# A nanobody against a thioredoxin domain-containing protein

The starting design is a 112-residue nanobody set against a short helix and its neighbouring loops. Its target is a thioredoxin domain-containing protein from Pseudomonadota, possibly just one domain of it.

Target sequence: MVRMNTPEASLGFKAPPFSIEFGGSMYSLSSVAGPSGTLVMFICNHCPYVKQIVRQLSKDVKLMQERGIGVVAVMPNDVSSYPEDSPEKMADFAQEYGFSFPYIYDADQRIAASYGAVCTPDFFGFDRNLELQYRGQFIDLASGTHDLLDAMLEIAGGRKVSRKQKPSIGCSIKWK

Starting nanobody: EVQLVESGGGLVQAGGSLRLSCVASGIIVSERRMAWYRQPPGNERDWVATIVEDHTFYADSVKGRFTVSRDNAKNTLYLQMNSLEPEDTATYYCWDYQRAIWGQGTLVTVSS

Backbone model:
Amino acid sequence: MVRMNTPEASLGFKAPPFSIEFGGSMYSLSSVAGPSGTLVMFICNHCPYVKQIVRQLSKDVKLMQERGIGVVAVMPNDVSSYPEDSPEKMADFAQEYGFSFPYIYDADQRIAASYGAVCTPDFFGFDRNLELQYRGQFIDLASGTHDLLDAMLEIAGGRKVSRKQKPSIGCSIKWK
Amino acid sequence: EVQLVESGGGLVQAGGSLRLSCVASGIIVSERRMAWYRQPPGNERDWVATIVEDHTFYADSVKGRFTVSRDNAKNTLYLQMNSLEPEDTATYYCWDYQRAIWGQGTLVTVSS
Repeated sequence: MVRMNTPEASLGFKAPPFSIEFGGSMYSLSSVAGPSGTLVMFICNHCPYVKQIVRQLSKDVKLMQERGIGVVAVMPNDVSSYPEDSPEKMADFAQEYGFSFPYIYDADQRIAASYGAVCTPDFFGFDRNLELQYRGQFIDLASGTHDLLDAMLEIAGGRKVSRKQKPSIGCSIKWK
Repeated sequence: EVQLVESGGGLVQAGGSLRLSCVASGIIVSERRMAWYRQPPGNERDWVATIVEDHTFYADSVKGRFTVSRDNAKNTLYLQMNSLEPEDTATYYCWDYQRAIWGQGTLVTVSS
């Protein structure tokens, strides 16, 4: 509902661990992390900023995964206020867009809180040591450059992110 | 320039209480998303608590025992720690998610 920009990336921030049961499975930072890096992203089903990019996001993530990036998506919103974001609708959303990664419900909002997430979408790109190297937009609309993909491929190659990191713009997280 | 200065740590017996302070300069605490983290000896930093606007969130290990709060007049973030356990022994850090600057921390030692 409220439009928000993400803050500058706090480079070197260590990914907070989590452990959550969802859909009969256990998910933890260690179980989703990849050997070359890890993407933790906060998305939801109802946000127009997410809907605008989700088809391309699903494709780009597959390229990241081929390079050894582990990926998890986290839905942080209060579902009583936004029933379109319910776990049932999350499953439908993931199927519709062919997600190749877990899409989990942060029911007590502690994952979003511990990461300092502010909106959906909010992207946290971690290197192989789980230290933050990218926090910014998915795509640069002016140039058409896939900023997130380019950053994650640099991370997967063990390189520093070479581009200025511009804010992601999204809908504010709906806190309970 | 942003500075976060933690204080209030010390040695305490199990079951005891301490209040940690984080005095900030260069930011306005009431306008920020802020957190407490702790680093047990020989371990990684662990998340303890976050405050965002009027909402507070706690790690399972501290929920019900610890309370994060702020004093806007003093530009200070607090962590009230009650019913302390030996597992709470750590160096405690405050954190501003936007600036990502760690101070030196304040050591809390809980003896049995």

Residues are numbered sequentially along each chain, not by an antibody scheme. All structures and outcomes here are computed, and none has been checked by experiment.

The nanobody's framework residues Y37, W47 and D60 meet the target helix at R110 and S114. CDR2 covers the target's A113 and W175, CDR1 reaches V118, and CDR3 lies across P7, S10, F13 and the stretch from A113 to G116.

Each round makes one or more swaps in the current lead, the best design so far, and is judged against it. Swapped residues are always the nanobody's, and the residues they touch are the target's.

## CDR1 and CDR2 around V118 and W175

What happens when R33P is paired with Y58R? In CDR1, R33 rests against V118, while Y58 in CDR2 only grazes R110. Predicted affinity falls, and both swaps are dropped. The model cannot place the variant reliably. Proline may strain the loop, or arginine may repel R110, but the pair cannot separate these explanations.

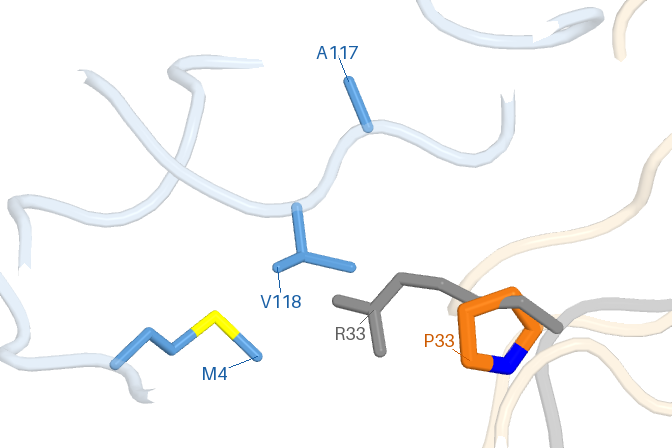
R33P near the target's M4, A117 and V118, with the old side chain gray, the new one orange and target residues blue. Only one of the repeated predictions is pictured each time, with dashes for its possible hydrogen bonds; only those that persist from model to model count as bonds in the text.

How does F57W fare? The CDR2 residue F57 lies against Q109, A113 and W175. The swap is predicted to be deleterious and is discarded. No dependable binding mode emerges, perhaps because the larger indole does not fit the space a phenyl ring fills.

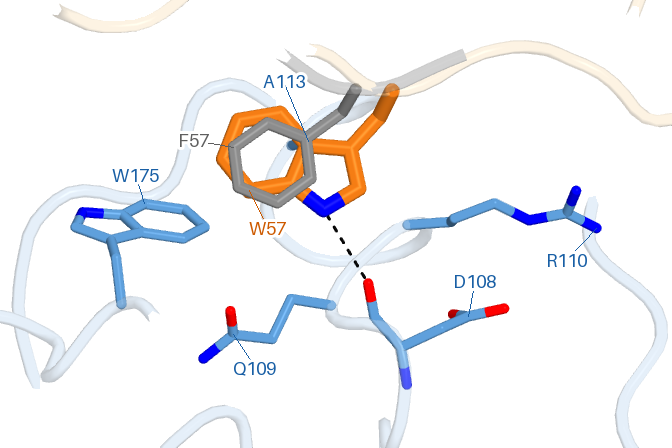
F57W beside the target's Q109, R110, A113 and W175.

What about H55K? H55, also in CDR2, leans on W175. Predicted affinity falls, so histidine stays. The variant's placement is uncertain, though a flexible lysine may, in this setting, be a poor substitute for a ring against tryptophan.

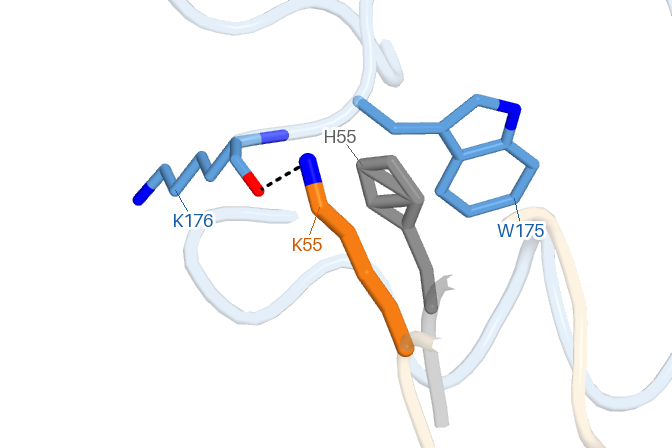
H55K with the target's W175 and K176.

## CDR3 and its partners along A113 to G116

What do R33K and Y97F do together? R33 touches V118. Y97 in CDR3 contacts F13 and S114 through G116, hydrogen-bonds to the backbone of A113 and S114, and bonds to S10 through its own backbone. The pair is predicted to be deleterious and is not kept. With no trustworthy complex to inspect, neither the shorter basic side chain nor the missing hydroxyl can be singled out.

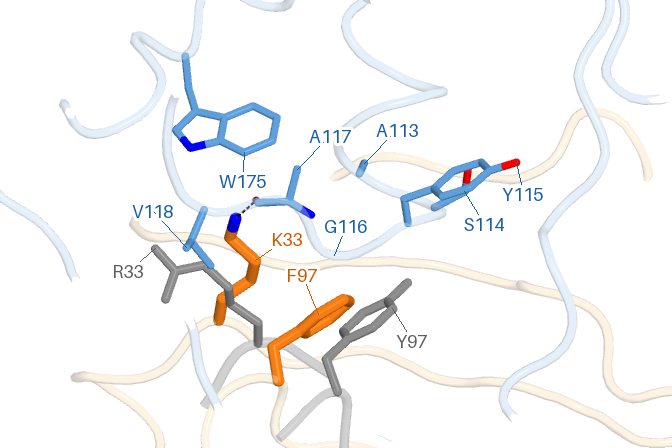
Y97F and R33K near the target's A113 through V118 and W175.

And Y97F combined with F57Y and Y58L? Y97 holds the backbone of A113 and S114, F57 sits among Q109, A113 and W175, and Y58 brushes R110. Predicted affinity drops, leaving the starting design as the current lead. The variant finds no convincing position, and any of the three swaps could be responsible.

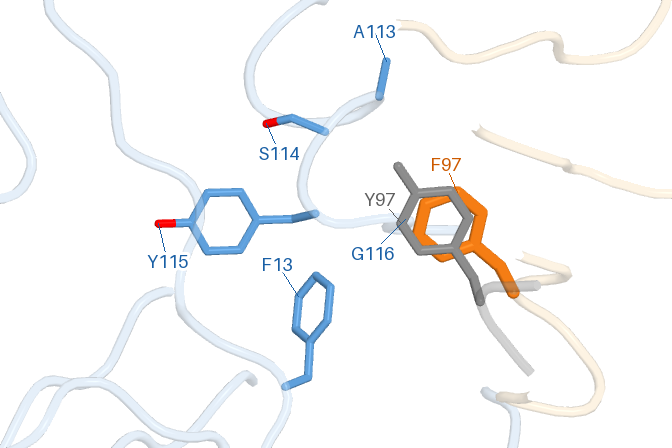
Y97F with the target's F13 and A113 through G116.

What comes of V29I, R33F and H55K? V29 in CDR1 has no stable contact, R33 meets V118, and H55 meets W175. Predicted affinity rises, and all three enter the current lead. F33 spreads over A113, G116, V118 and W175, K55 touches K176 and hydrogen-bonds to its backbone, and I29 stays clear of the target. In CDR3, W95 loses F13, while Y97 loses its S10 bond and its packing with S114. A phenyl ring plausibly suits this nonpolar patch better than arginine, but no swap is isolated. Since H55K alone was unfavourable, its effect may depend on its neighbours.

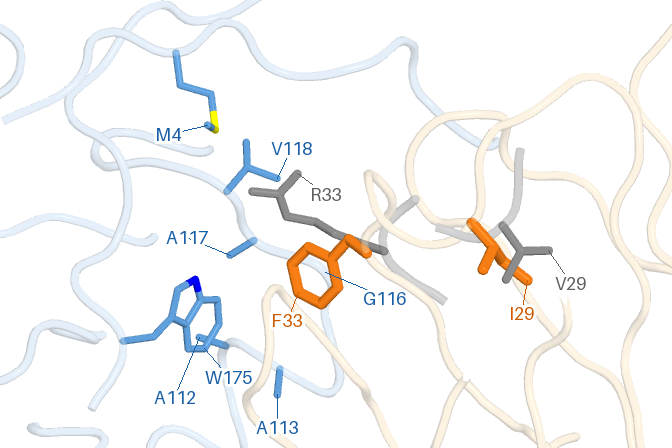
R33F and V29I, with the target's A113, G116, V118 and W175.

How do T50W, Y58R and Y97T work out? T50 in CDR2 touches A113 and hydrogen-bonds to its backbone, and the backbone of Y58 now bonds to R110. Y97 bonds to the backbone of A113 and S114 and rests on Y115 and G116. Predicted affinity falls sharply, and the set is rejected. The complex cannot be modelled with confidence. Tryptophan crowding the helix is one plausible cause among several.

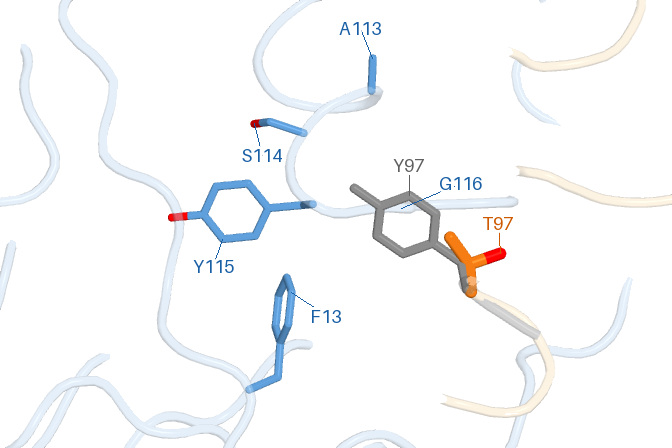
Y97T laid onto the earlier design's pose, with the target's F13 and A113 through G116.

What does Y97F do by itself? Y97 still hydrogen-bonds to A113 and S114 and lies against Y115 and G116. The swap is predicted to be strongly beneficial and joins the current lead. F97 gives up those bonds but keeps Y115 and G116, and W95 regains F13. The hydroxyl's bonds may not have repaid the cost of burying it. The earlier losses involving Y97F came with other swaps and a different background.

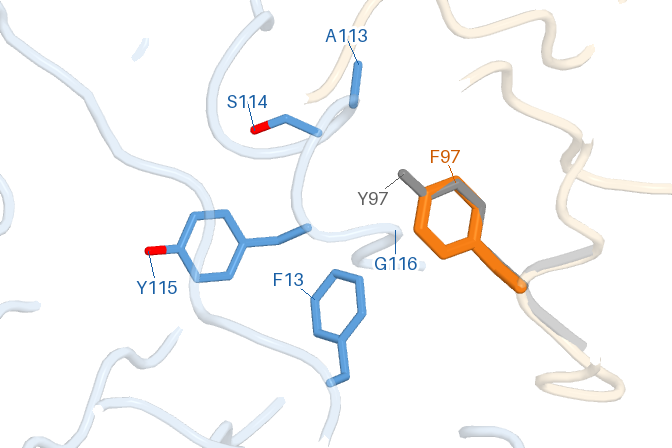
Y97F alongside the target's F13, A113, S114, Y115 and G116.

## Side chains facing K176, the helix and G116

How does the charge reversal K55E behave? K55 lies along K176 and bonds to its backbone. Predicted affinity plunges, so lysine remains. No reliable arrangement is found, although glutamate might seem a natural partner for K176. It may be unable to replace lysine's reach and its hydrogen bond to the backbone.

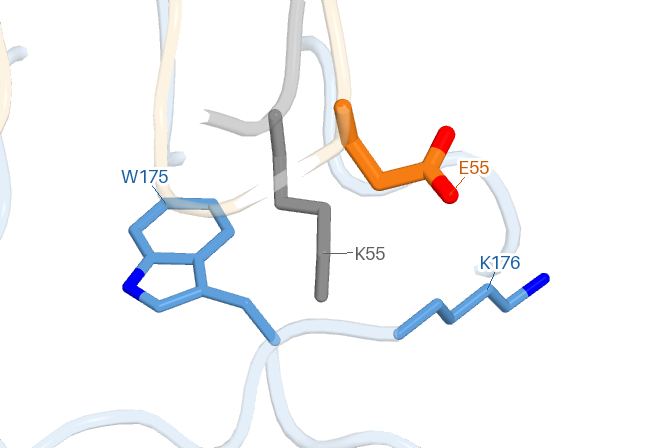
K55E next to the target's W175 and K176.

What is the effect of T50N? T50 sits against A113 and bonds to its backbone. This swap is predicted to be highly deleterious and is set aside. The nanobody's position becomes uncertain, suggesting that the longer amide cannot stand in for a compact hydroxyl so near the helix.

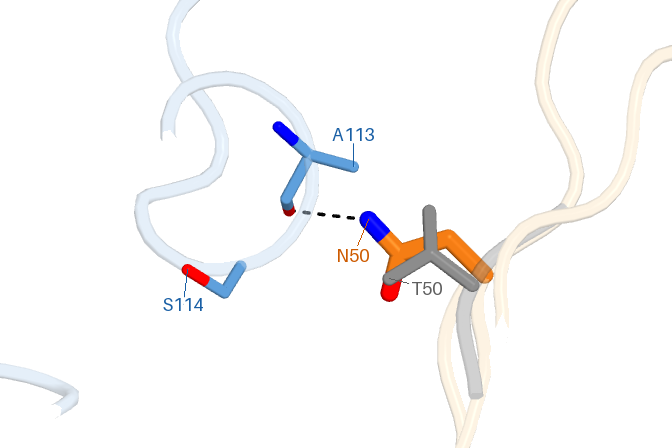
T50N with the target's A113 and S114.

Where does F97Q take the design? F97 covers Y115 and G116. Predicted affinity falls steeply, and phenylalanine stays. Q97 bonds to the backbone of G116 and touches G116 and V118. W95 trades S10 and F13 for G116, and F33 loses V118. The new bond apparently does not make up for this disturbance to the surrounding packing.

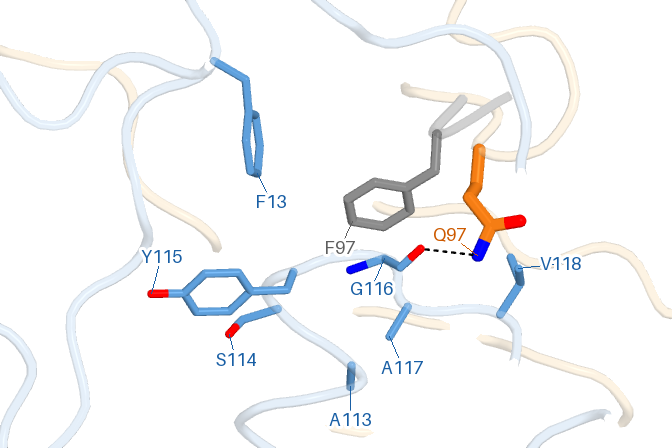
F97Q near the target's F13, Y115, G116 and V118.

## The surface around A113 and W175

What follows from F33Y with F57L? F33 contacts G116, V118 and W175, and F57 contacts Q109, A113 and W175. A large fall in predicted affinity rules the pair out. The model settles on no clear complex. A buried hydroxyl at 33 or a missing ring at 57 could each explain it.

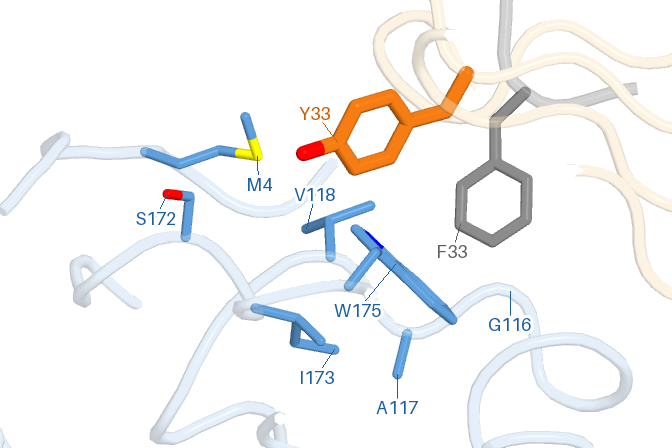
F33Y with the target's G116, V118, I173 and W175.

What about F33S alone? The F33 ring spans G116, V118 and W175. The swap is predicted to be deleterious and is not carried forward. S33 makes no lasting contact, although K55 now reaches W175. Serine probably leaves the patch uncovered, which supports a real contribution from the ring.

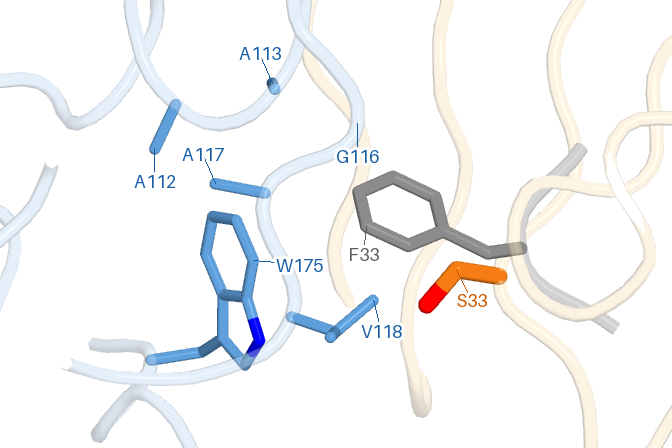
F33S beside the target's A113, G116, V118 and W175.

How does T50S compare? Threonine both touches A113 and bonds to its backbone. Predicted affinity rises, and S50 becomes part of the current lead. Serine keeps both interactions, while F33 loses V118. The contacts do not explain the gain, though shedding a methyl group may ease a tight fit, consistent with the losses for bulkier residues here.

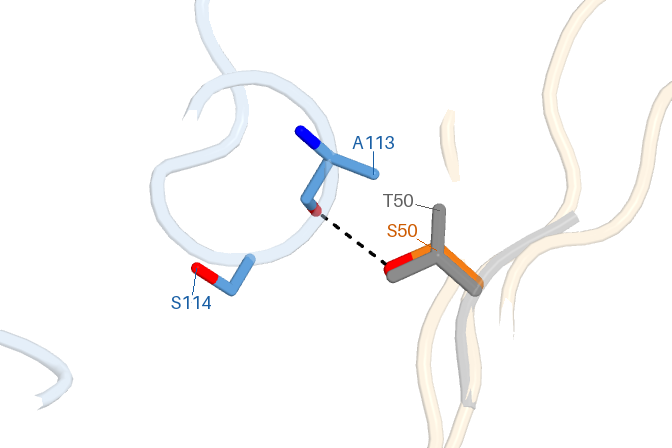
T50S against the target's A113 and S114.

## The edges at K176 and F13

What does K55E do with S50 in place? K55 now rests against K176 without a steady hydrogen bond. Again the swap is predicted to be strongly deleterious, and lysine is retained. The variant has no credible placement, so a lost hydrogen bond is unlikely to be the whole explanation, and the cause remains open.

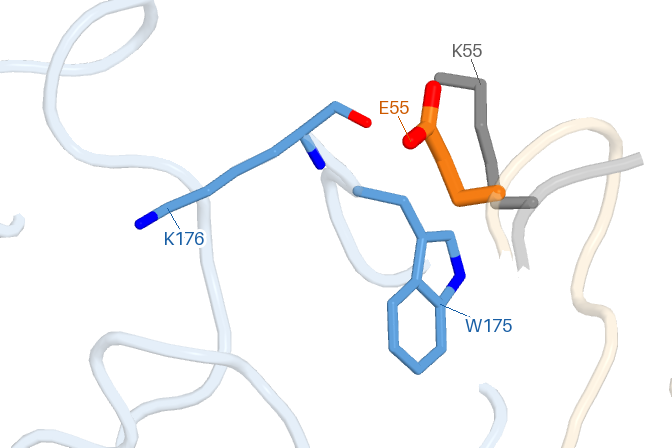
K55E shown with the target's W175 and K176.

What happens with W95L and F97N in CDR3? W95 lies against S10 and F13, and F97 now touches F13, S114, Y115 and G116. Predicted affinity rises, and both swaps are kept. L95 has no stable contact, and N97 touches only G116. The nanobody's W102, in the framework, now hydrogen-bonds to S10 and meets F13, its A100 shifts from S10 to P7, and its E44 loses a salt bridge to K14. The smaller side chains may make room for W102, but neither can be credited alone.

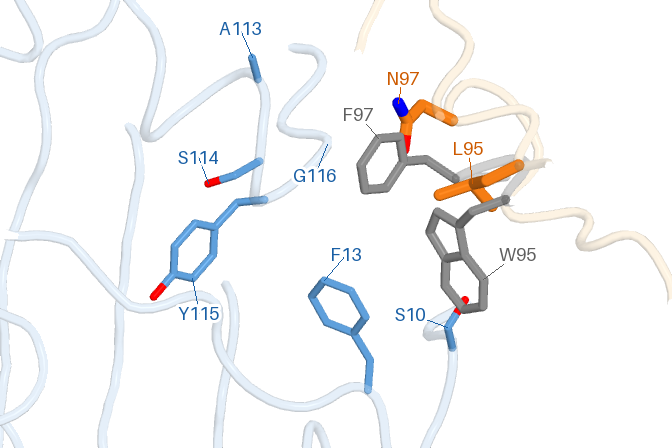
F97N and W95L near the target's S10, F13 and A113 through G116.

## The whole interface

The best design overall carries V29I, R33F, T50S, H55K, W95L and Y97N relative to the start. Its predicted affinity is far higher, and its interface is modelled with confidence.

Final nanobody: EVQLVESGGGLVQAGGSLRLSCVASGIIISERFMAWYRQPPGNERDWVASIVEDKTFYADSVKGRFTVSRDNAKNTLYLQMNSLEPEDTATYYCLDNQRAIWGQGTLVTVSS

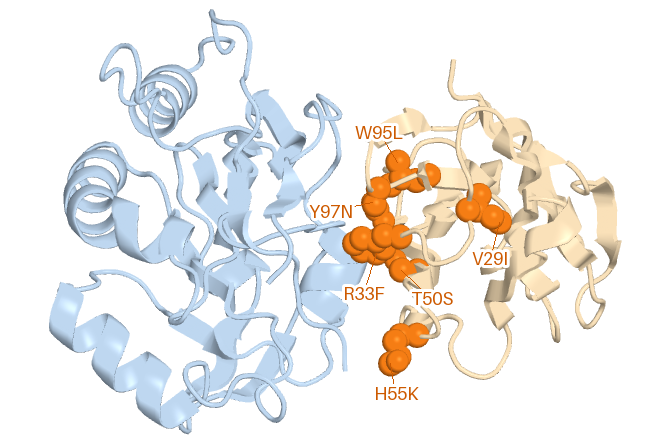
The whole final complex, with the target pale blue, the nanobody pale orange and side chains that differ from the start as orange spheres.

## What this target wants

The predictions favor nonpolar cover over the target's A113, G116 and W175, supplied by the nanobody's F33 and F57 with help from V52. Serine at 33 and tryptophan at 57 are disfavored, while other replacements for these rings lost only in combinations.

Against the helix, they favor a small hydroxyl at 50 that bonds to the A113 backbone: serine first, then threonine, and not asparagine. The nanobody's Y37 bonds to the S114 backbone, W47 lies along the helix, and D60 and the Y58 backbone hold R110. Of these, Y37, W47 and D60 were never varied, so their importance is inferred from contacts.

At 55, with F33 present, lysine is favored and glutamate is best avoided despite the nearby K176. Position 97 depends on context: beside W95, phenylalanine is favored over tyrosine and glutamine, yet asparagine with L95 does better still, as W102 takes over S10 and F13. Throughout, the predictions favor a good fit among neighbouring side chains over an extra hydrogen bond or an apparent charge match.